We start with a nanobody that sits against its target, a bacterial DUF6434 domain-containing protein, using both its loops and its framework.

The target sequence: MEKFDWHKNPIDDYTIITDSYKTTQNVRRYFKSKFGESFKFDRTFMDWMKNATGLTMADAAQEWIRRQASK

The starting nanobody: QVQLVESGGGLVQAGGSLRLSCAASGRTSNTYAMGWFRQAQGKEREFVATIRLSNGRTYYTNSVKGRFTISRDDATNTVYLQMNSLKPEDTAIYYCAAYERLSGGSTYYAGRIGYWGQGTQVTVSS

Predicted complex (target, then binder):
């Protein structure tokens, strides 16, 4: 089992980011559940996600928090 | 709470093989996966492979598929990385990682990589 379906498979804090990662509506729903319906990707975070293979979605959520705190 | 001890690194000729080991100890009941990352000089740490401990499901970065195999020994709480057909591009410090259901007893960090080993050097000469 090598391929996670980023469009359909459940995404939660334990989901490991893979090389097949895509910024889908399923991914946006995860971040909205964490941060509210006003959550929006910016370009730099979107690019960071593409290079975050092996980290978890919980790691990605923490990185978003870190980026917001530095603004 | 979880300690990771890595071993098996060294110098090897291109085309050769090495097997890395990572023994986990401590309060490992919250560890749900283990994996390997690597960092070459001047580069960012990158993912290599992971294995889920409950069902043995594995995932590999594309550049190592067919050459590297992650496995585990349930009896010794040890994860291995068998590295075959090594290339100079595989030269890096290899780090073991433990993925945690809970981090420090708090759900705030649930799911994150919670522990890293100190790393073991792999050098592949041409």
């Amino acid at each position: 089992m090598e391929k996670f379906d980023w469009h359909k498979n459940p995404i939660d804090d334990y989901t490991i980011i893979t090389d097949s990662y895509k910024t889908t509506q399923n991914v946006r729903r995860y971040f909205k559940s964490k941060f509210g319906e006003s959550f929006k990707f910016d370009r730099t975070f979107m690019d960071w996600m593409k290079n975050a293979t092996g980290l978890t979605m919980a790691d990605a959520a923490q990185e978003w928090i870190r980026r917001q705190a530095s603004k | 709470q979880v300690q990771l001890v890595e071993s098996g690194g060294g110098l090897v000729q291109a085309g050769g093989s090495l097997r890395l080991s990572c023994a986990a100890s401590g309060r490992t009941s919250n560890t749900y996966a283990m994996g390997w990352f690597r960092q070459a000089q001047g580069k960012e740490r990158e993912f290599v492979a992971t294995i889920r401990l409950s069902n043995g499901r594995t995932y590999y970065t594309n550049s190592v598929k067919g050459r590297f195999t992650i496995s585990r020994d349930d009896a010794t709480n040890t994860v291995y990385l068998q590295m075959n057909s090594l290339k100079p591009e595989d030269t890096a410090i290899y780090y073991c990682a433990a993925y945690e259901r809970l981090s420090g007893g708090s759900t705030y960090y649930a799911g994150r990589i919670g522990y890293w080993g100190q790393g073991t050097q792999v050098t592949v000469s041409s």

Every structure here is computed, and every verdict on binding comes from a prediction about the interface, not a measurement. Numbering runs sequentially along each chain, with no antibody scheme.

The nanobody's Tyr32, Arg52 and Arg101 gather around target Tyr14, while its Tyr59, Thr61 and Asn62 hydrogen-bond to target Asp19. Framework Phe37 and Phe47 cover the target's loop from Thr53 to Leu55. In CDR3, Tyr99 lies on target Ile16 and Thr56, and Arg112 forms a salt bridge with target Asp59. This is our reference until a design betters it, and each design adds mutations to the current reference.

We first change arginine 101 to leucine, tyrosine 108 to phenylalanine and arginine 112 to proline, and predicted affinity goes down sharply. No reliable pose emerges. Proline cannot keep the salt bridge to target Asp59 and constrains the backbone, a plausible cause, though the three mutations are not separated.

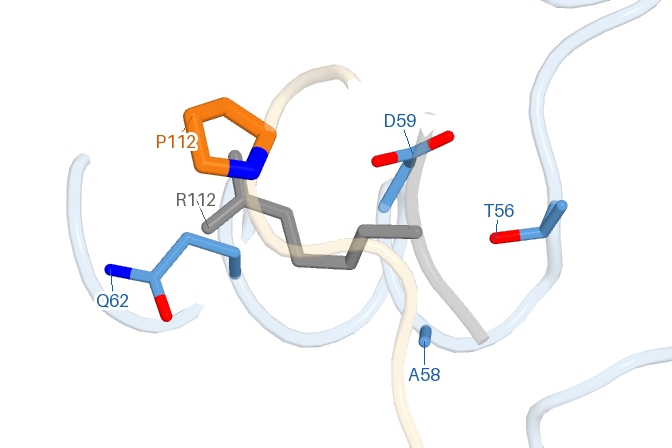
Arginine 112 to proline, overlaid on the earlier pose near target Asp59 and Gln62, with the old side chain gray, the new one orange and target residues blue. Throughout, dashed lines are the polar contacts of just the one model drawn; the description keeps to bonds found in a majority of the models.

Changing tyrosine 32 to phenylalanine and threonine 58 to tyrosine strengthens predicted binding. The ring at 32 still rests on target Tyr14 without its hydroxyl. Position 58, which grazed target Met1, now has no stable partner. The contacts don't explain the gain, but this becomes the reference.

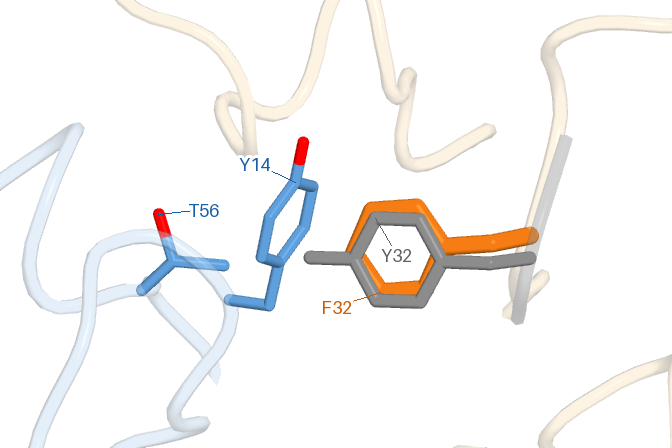
Tyrosine 32 to phenylalanine, with target Tyr14 and Thr56.

The thing to know about arginine 52 to leucine with tyrosine 109 to arginine is that the pair greatly weakens the modelled interaction. Arg52 had hydrogen-bonded to the backbone of target Tyr14, and Tyr109 had leaned on target Gln62 and Ile65. The variant cannot be placed with confidence.

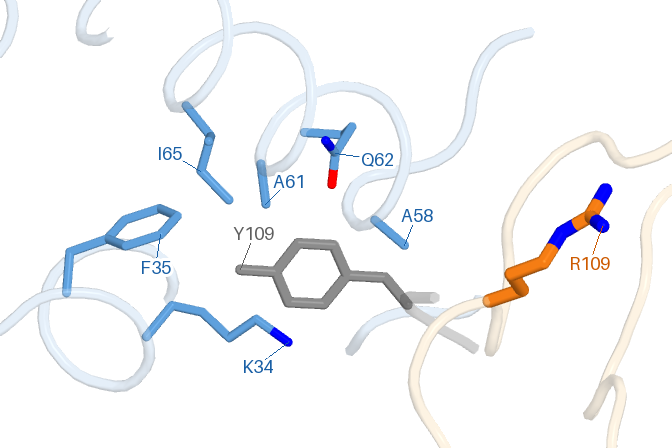
Tyrosine 109 to arginine, with target Lys34, Gln62 and Ile65.

Predicted binding after arginine 52 to leucine, tyrosine 109 to arginine and alanine 110 to glutamine: reduced. Gln110 touches target Tyr14, as the alanine did, but Leu52 only brushes target Ile16 and Arg109 finds no steady partner. The nanobody's Tyr59 also lets go of target Asp19.

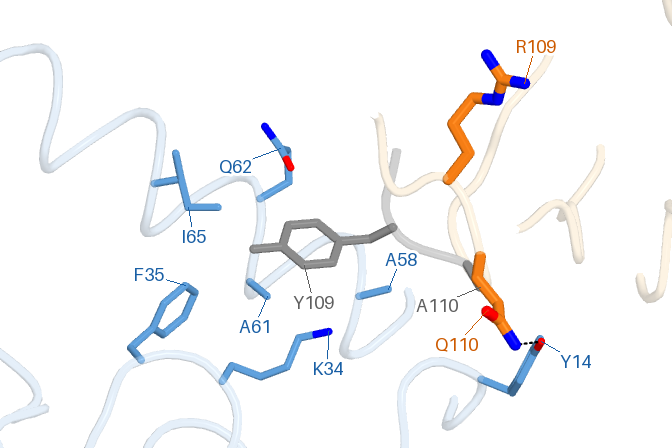
Alanine 110 to glutamine and tyrosine 109 to arginine, with target Tyr14, Gln62 and Ile65.

Introduced into the reference, arginine 52 to leucine and glycine 111 to threonine produce a large loss in predicted binding. The old residues hydrogen-bonded to target Tyr14 and Thr56, respectively, and there is no trustworthy pose to show what replaces those bonds.

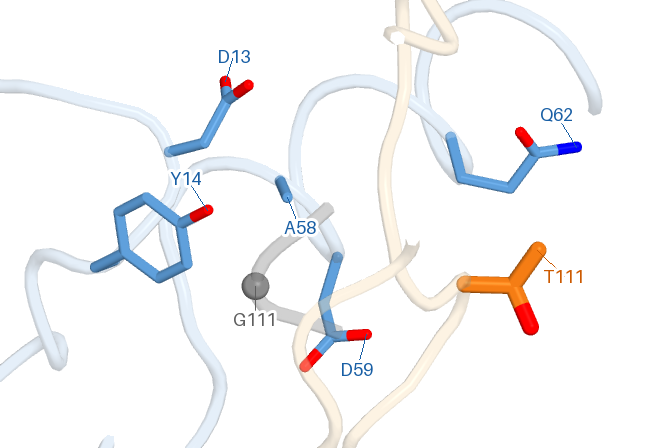
Glycine 111 to threonine, overlaid on the earlier pose near target Tyr14, Ala58 and Asp59.

With asparagine 55 to aspartate, tyrosine 109 to arginine and glycine 111 to threonine, predicted affinity goes down. Position 55 has no lasting contact either way, and Arg109 only skims target Ala58 and Gln62. Thr111 trades the backbone bond to target Thr56 for contact with target Tyr14, which loses its bond to the nanobody's Arg52.

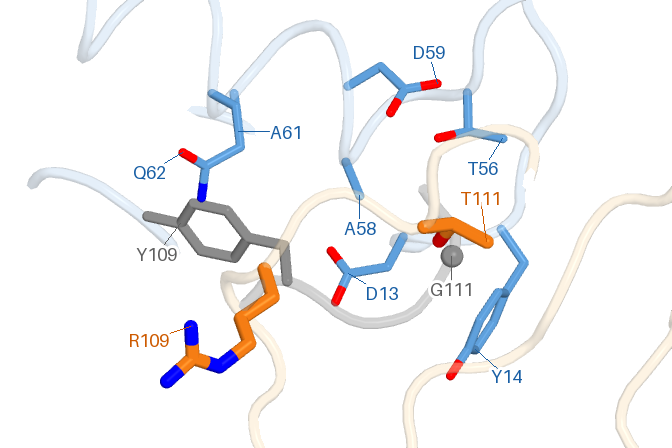
Glycine 111 to threonine and tyrosine 109 to arginine, with target Tyr14, Thr56 and Gln62.

Changing arginine 57 to leucine and tyrosine 109 to lysine weakens computed binding. Arg57 lay against target Met1, and Tyr109 against target Gln62 and Ile65. Neither replacement holds on to anything, so lost packing is a likely cause.

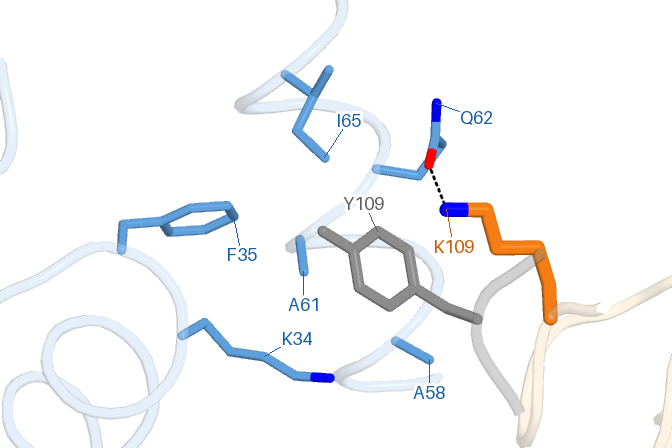
Tyrosine 109 to lysine, with target Lys34, Gln62 and Ile65.

What matters about arginine 57 to histidine with isoleucine 113 to methionine is that they weaken the predicted interaction. His57 picks up a hydrogen bond to target Glu2. But Met113 gives up isoleucine's contacts with target Leu55 and Asp59, and neighboring Arg112 loses its salt bridge, which may outweigh the new bond.

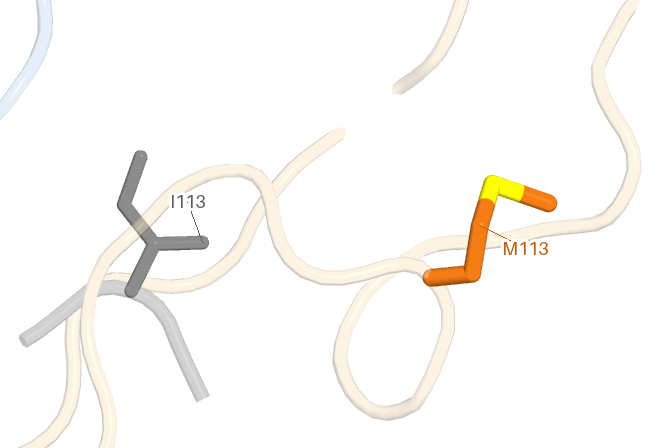
Isoleucine 113 to methionine, with the old binder overlaid on the new pose and no target residue near enough to draw.

Modelled binding after arginine 52 to leucine, asparagine 55 to aspartate and glycine 111 to threonine: greatly improved. The pose shifts. Leu52 now packs against target Tyr14 instead of bonding to its backbone, and Thr111 hydrogen-bonds to target Thr56 and Asp59. The nanobody's Arg57 leaves target Met1 for a salt bridge with target Asp12.

Notice that the same mutations at 52 and 111 fared badly without Asp55. So the aspartate matters in this combination, although it makes no steady contact with the target; perhaps it influences the shape of CDR2. We carry all three forward as the reference.

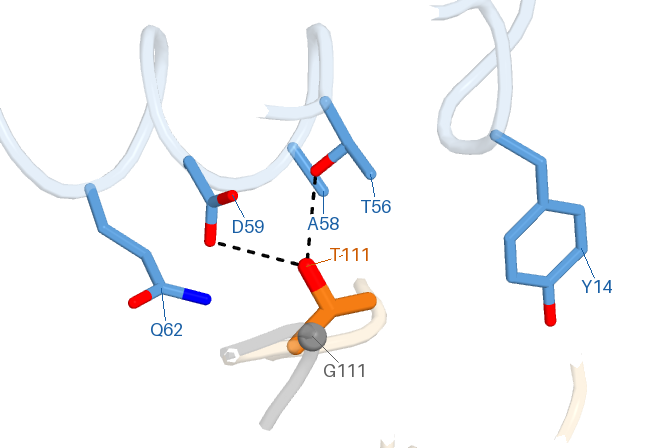
Glycine 111 to threonine, with the old binder overlaid on the new pose near target Tyr14, Thr56 and Asp59.

In this reference, tyrosine 109 to phenylalanine and threonine 111 to isoleucine produce essentially no net change in predicted binding. Phe109 settles onto target Asp13 and Tyr14, which tyrosine only grazed. Ile111 exchanges threonine's hydrogen bonds for packing on target Tyr14, Thr56 and Ala58. Gains and losses seem to cancel, and the reference stays.

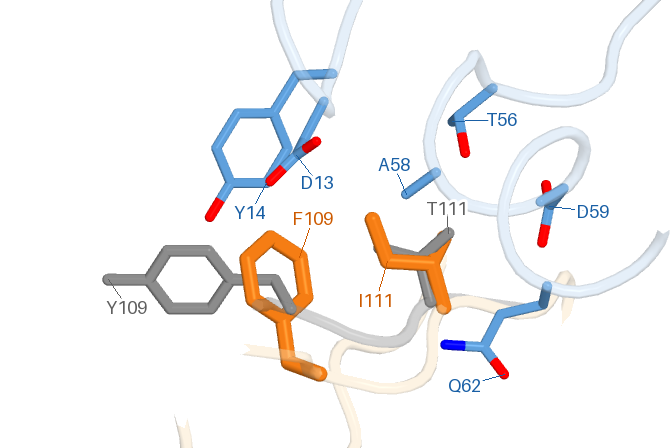
Threonine 111 to isoleucine and tyrosine 109 to phenylalanine, with target Asp13, Tyr14, Thr56 and Asp59.

For the design with tyrosine 59 to histidine and isoleucine 113 to histidine, predicted affinity falls steeply, leaving no dependable pose. Ile113 was at the margin, but Tyr59 covered target Phe4, Thr15, Ile16 and Thr18. A smaller, more polar ring probably suits that patch poorly.

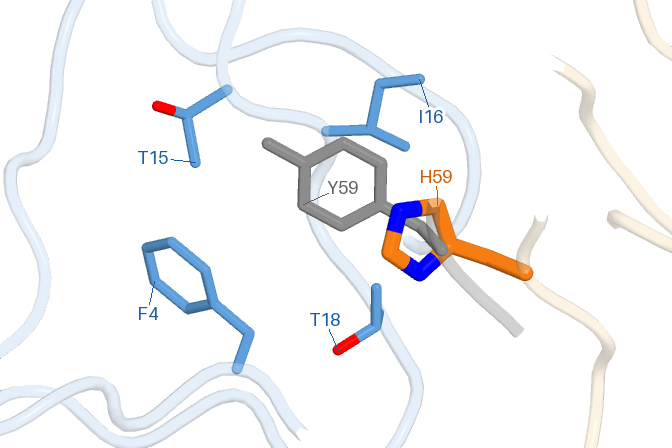
Tyrosine 59 to histidine, with target Phe4, Thr15, Ile16 and Thr18.

Changing arginine 101 to valine and tyrosine 109 to arginine strengthens predicted binding. Val101 keeps little of arginine's contact with target Tyr14. Arg109, however, packs against target Asp13 and Tyr14, forming a salt bridge with the first and a hydrogen bond with the second. It found no such partners earlier, so the shifted pose seems to be what makes it useful. This pair gives us our new reference.

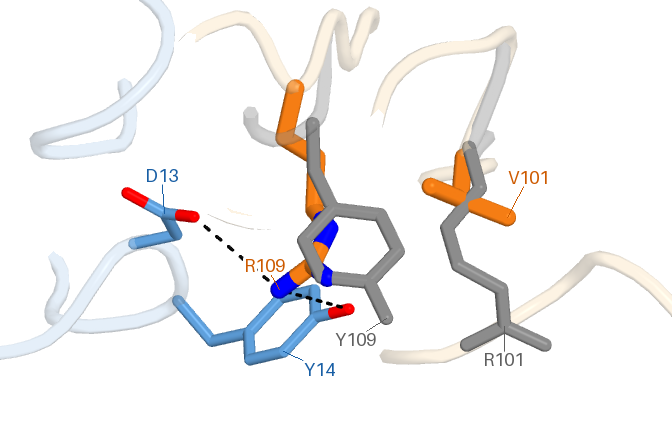
Tyrosine 109 to arginine and arginine 101 to valine, with target Asp13 and Tyr14.

The point about tyrosine 99 to arginine with arginine 112 to threonine is that they markedly weaken the computed interaction. Position 112 loses only a glancing contact, and Arg99 gains a salt bridge to target Asp59. But tyrosine's packing on target Ile16 and Thr56 goes, as do its bond to the backbone of target Gly54 and the hydrogen bonds of the nanobody's Thr111. The new charge pair appears to be poor compensation.

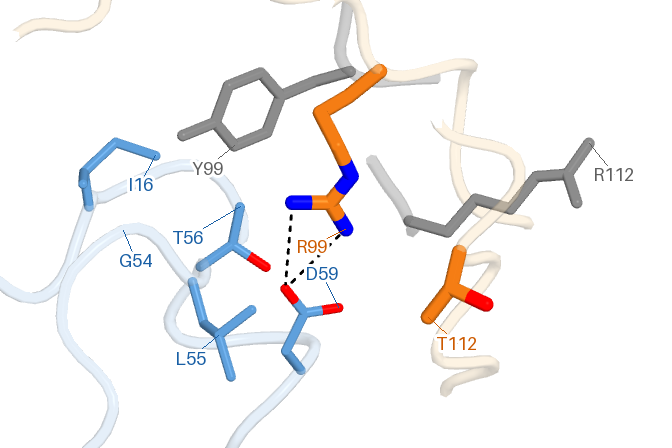
Tyrosine 99 to arginine and arginine 112 to threonine, with target Ile16, Gly54, Thr56 and Asp59.

Expected binding after leucine 52 to isoleucine, arginine 57 to leucine and threonine 111 to valine: much reduced, with no convincing pose. The new side chains cannot supply the salt bridge to target Asp12 or the hydroxyl that bonded to target Thr56 and Asp59. Since isoleucine at 111 was tolerated in another combination, the hydroxyl alone may not explain it.

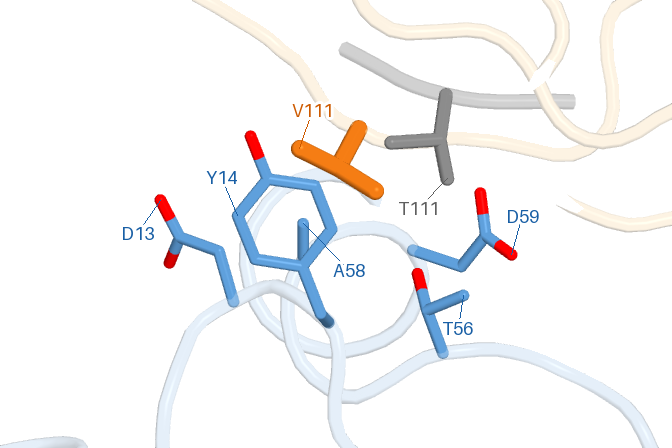
Threonine 111 to valine, with target Tyr14, Thr56 and Asp59.

Placed in the reference, arginine 57 to glycine, tyrosine 108 to serine and arginine 109 to isoleucine bring a large loss in modelled binding. Ile109 still touches target Asp13 and Tyr14, but the salt bridges to target Asp12 and Asp13 both vanish. Ser108 also falls short of target Ile65, where tyrosine rested.

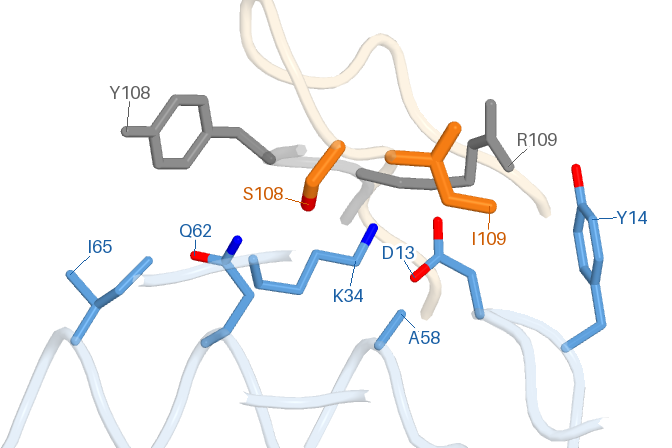
Arginine 109 to isoleucine and tyrosine 108 to serine, with target Asp13, Tyr14 and Ile65.

With threonine 50 to histidine, threonine 107 to aspartate and tyrosine 108 to isoleucine, predicted affinity drops a long way. The old residues met target Ile16, Lys34 (lightly) and Ile65, respectively. Histidine might crowd the first of these, but without a credible pose we cannot single out a cause.

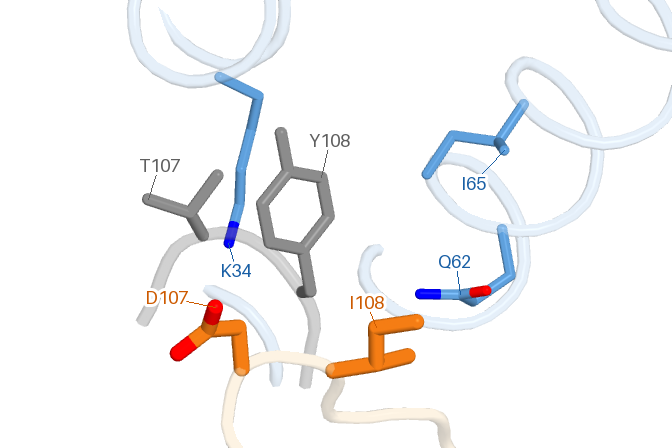
Tyrosine 108 to isoleucine and threonine 107 to aspartate, overlaid on the earlier pose near target Lys34, Gln62 and Ile65.

Changing leucine 52 to phenylalanine and arginine 57 to phenylalanine greatly weakens predicted binding. Phe52 keeps leucine's partners, target Tyr14 and Ile16, but Phe57 cannot pair with target Asp12. Hydrogen bonds to target Asp19 and Asp59 are lost elsewhere, suggesting a wider disturbance.

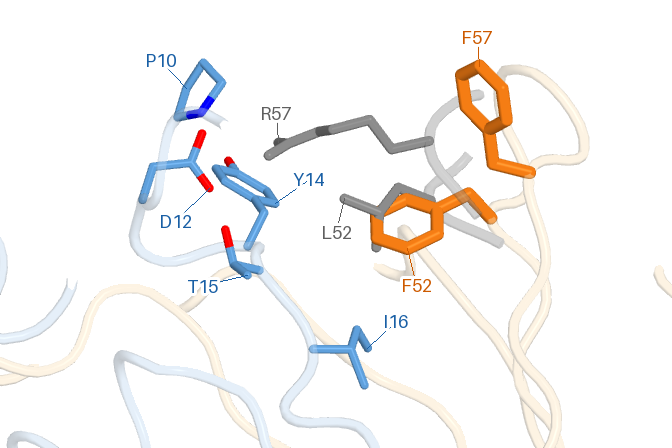
Leucine 52 and arginine 57 to phenylalanine, with target Asp12, Tyr14 and Ile16.

What to know about phenylalanine 32 to histidine with arginine 109 to tyrosine is that they severely weaken the modelled interaction. His32 stays on target Tyr14 but loses target Thr56. Tyr109 abandons target Asp13 and Tyr14 and merely brushes target Ala58, again suggesting that arginine suits this pose.

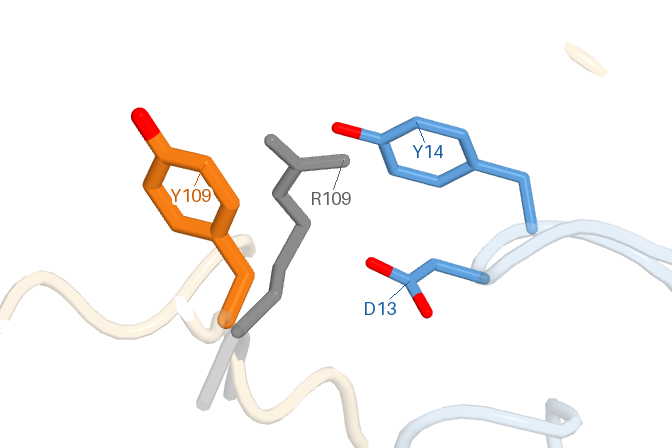
Arginine 109 to tyrosine, with target Asp13 and Tyr14.

The best design overall is therefore our current reference, which has a confidently modelled interface and is predicted to bind far better than the start. It carries the mutations to Phe32, Leu52, Asp55, Tyr58, Val101, Arg109 and Thr111.

Its sequence: QVQLVESGGGLVQAGGSLRLSCAASGRTSNTFAMGWFRQAQGKEREFVATILLSDGRYYYTNSVKGRFTISRDDATNTVYLQMNSLKPEDTAIYYCAAYEVLSGGSTYRATRIGYWGQGTQVTVSS

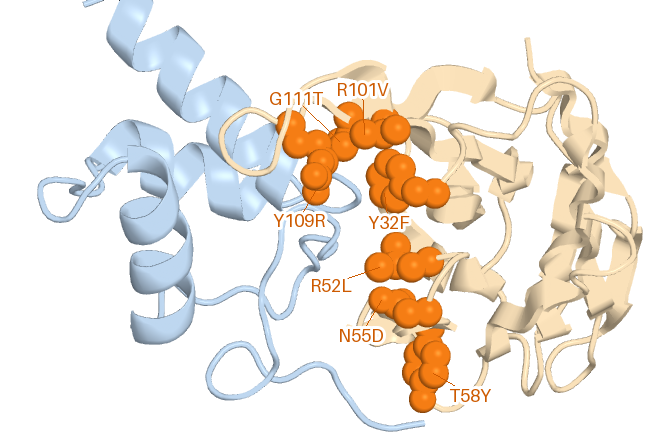
The whole final complex, with the target pale blue, the nanobody pale orange and side chains that differ from the start as orange spheres.

So what does this target want? The predictions favor hydrophobic cover for its Tyr14 and Ile16, supplied by the nanobody's Phe32, Phe47, Leu52, Tyr59 and Tyr99, with Tyr108 reaching target Ile65. They favor arginines at nanobody positions 57 and 109, facing target Asp12 and Asp13. Polar partners complete the interface: Thr61 and Asn62 for target Asp19, and Thr111 for target Thr56 and Asp59, though packing may substitute at 111. They also favor keeping Asp55 together with Leu52 and Thr111.

The predictions discourage stripping the charge from those arginines, or replacing the aromatics at 32, 59 and 99 with more polar residues. These preferences are inferred from mutations made in groups, and they belong to this pose, so judge each side chain together with its neighbors.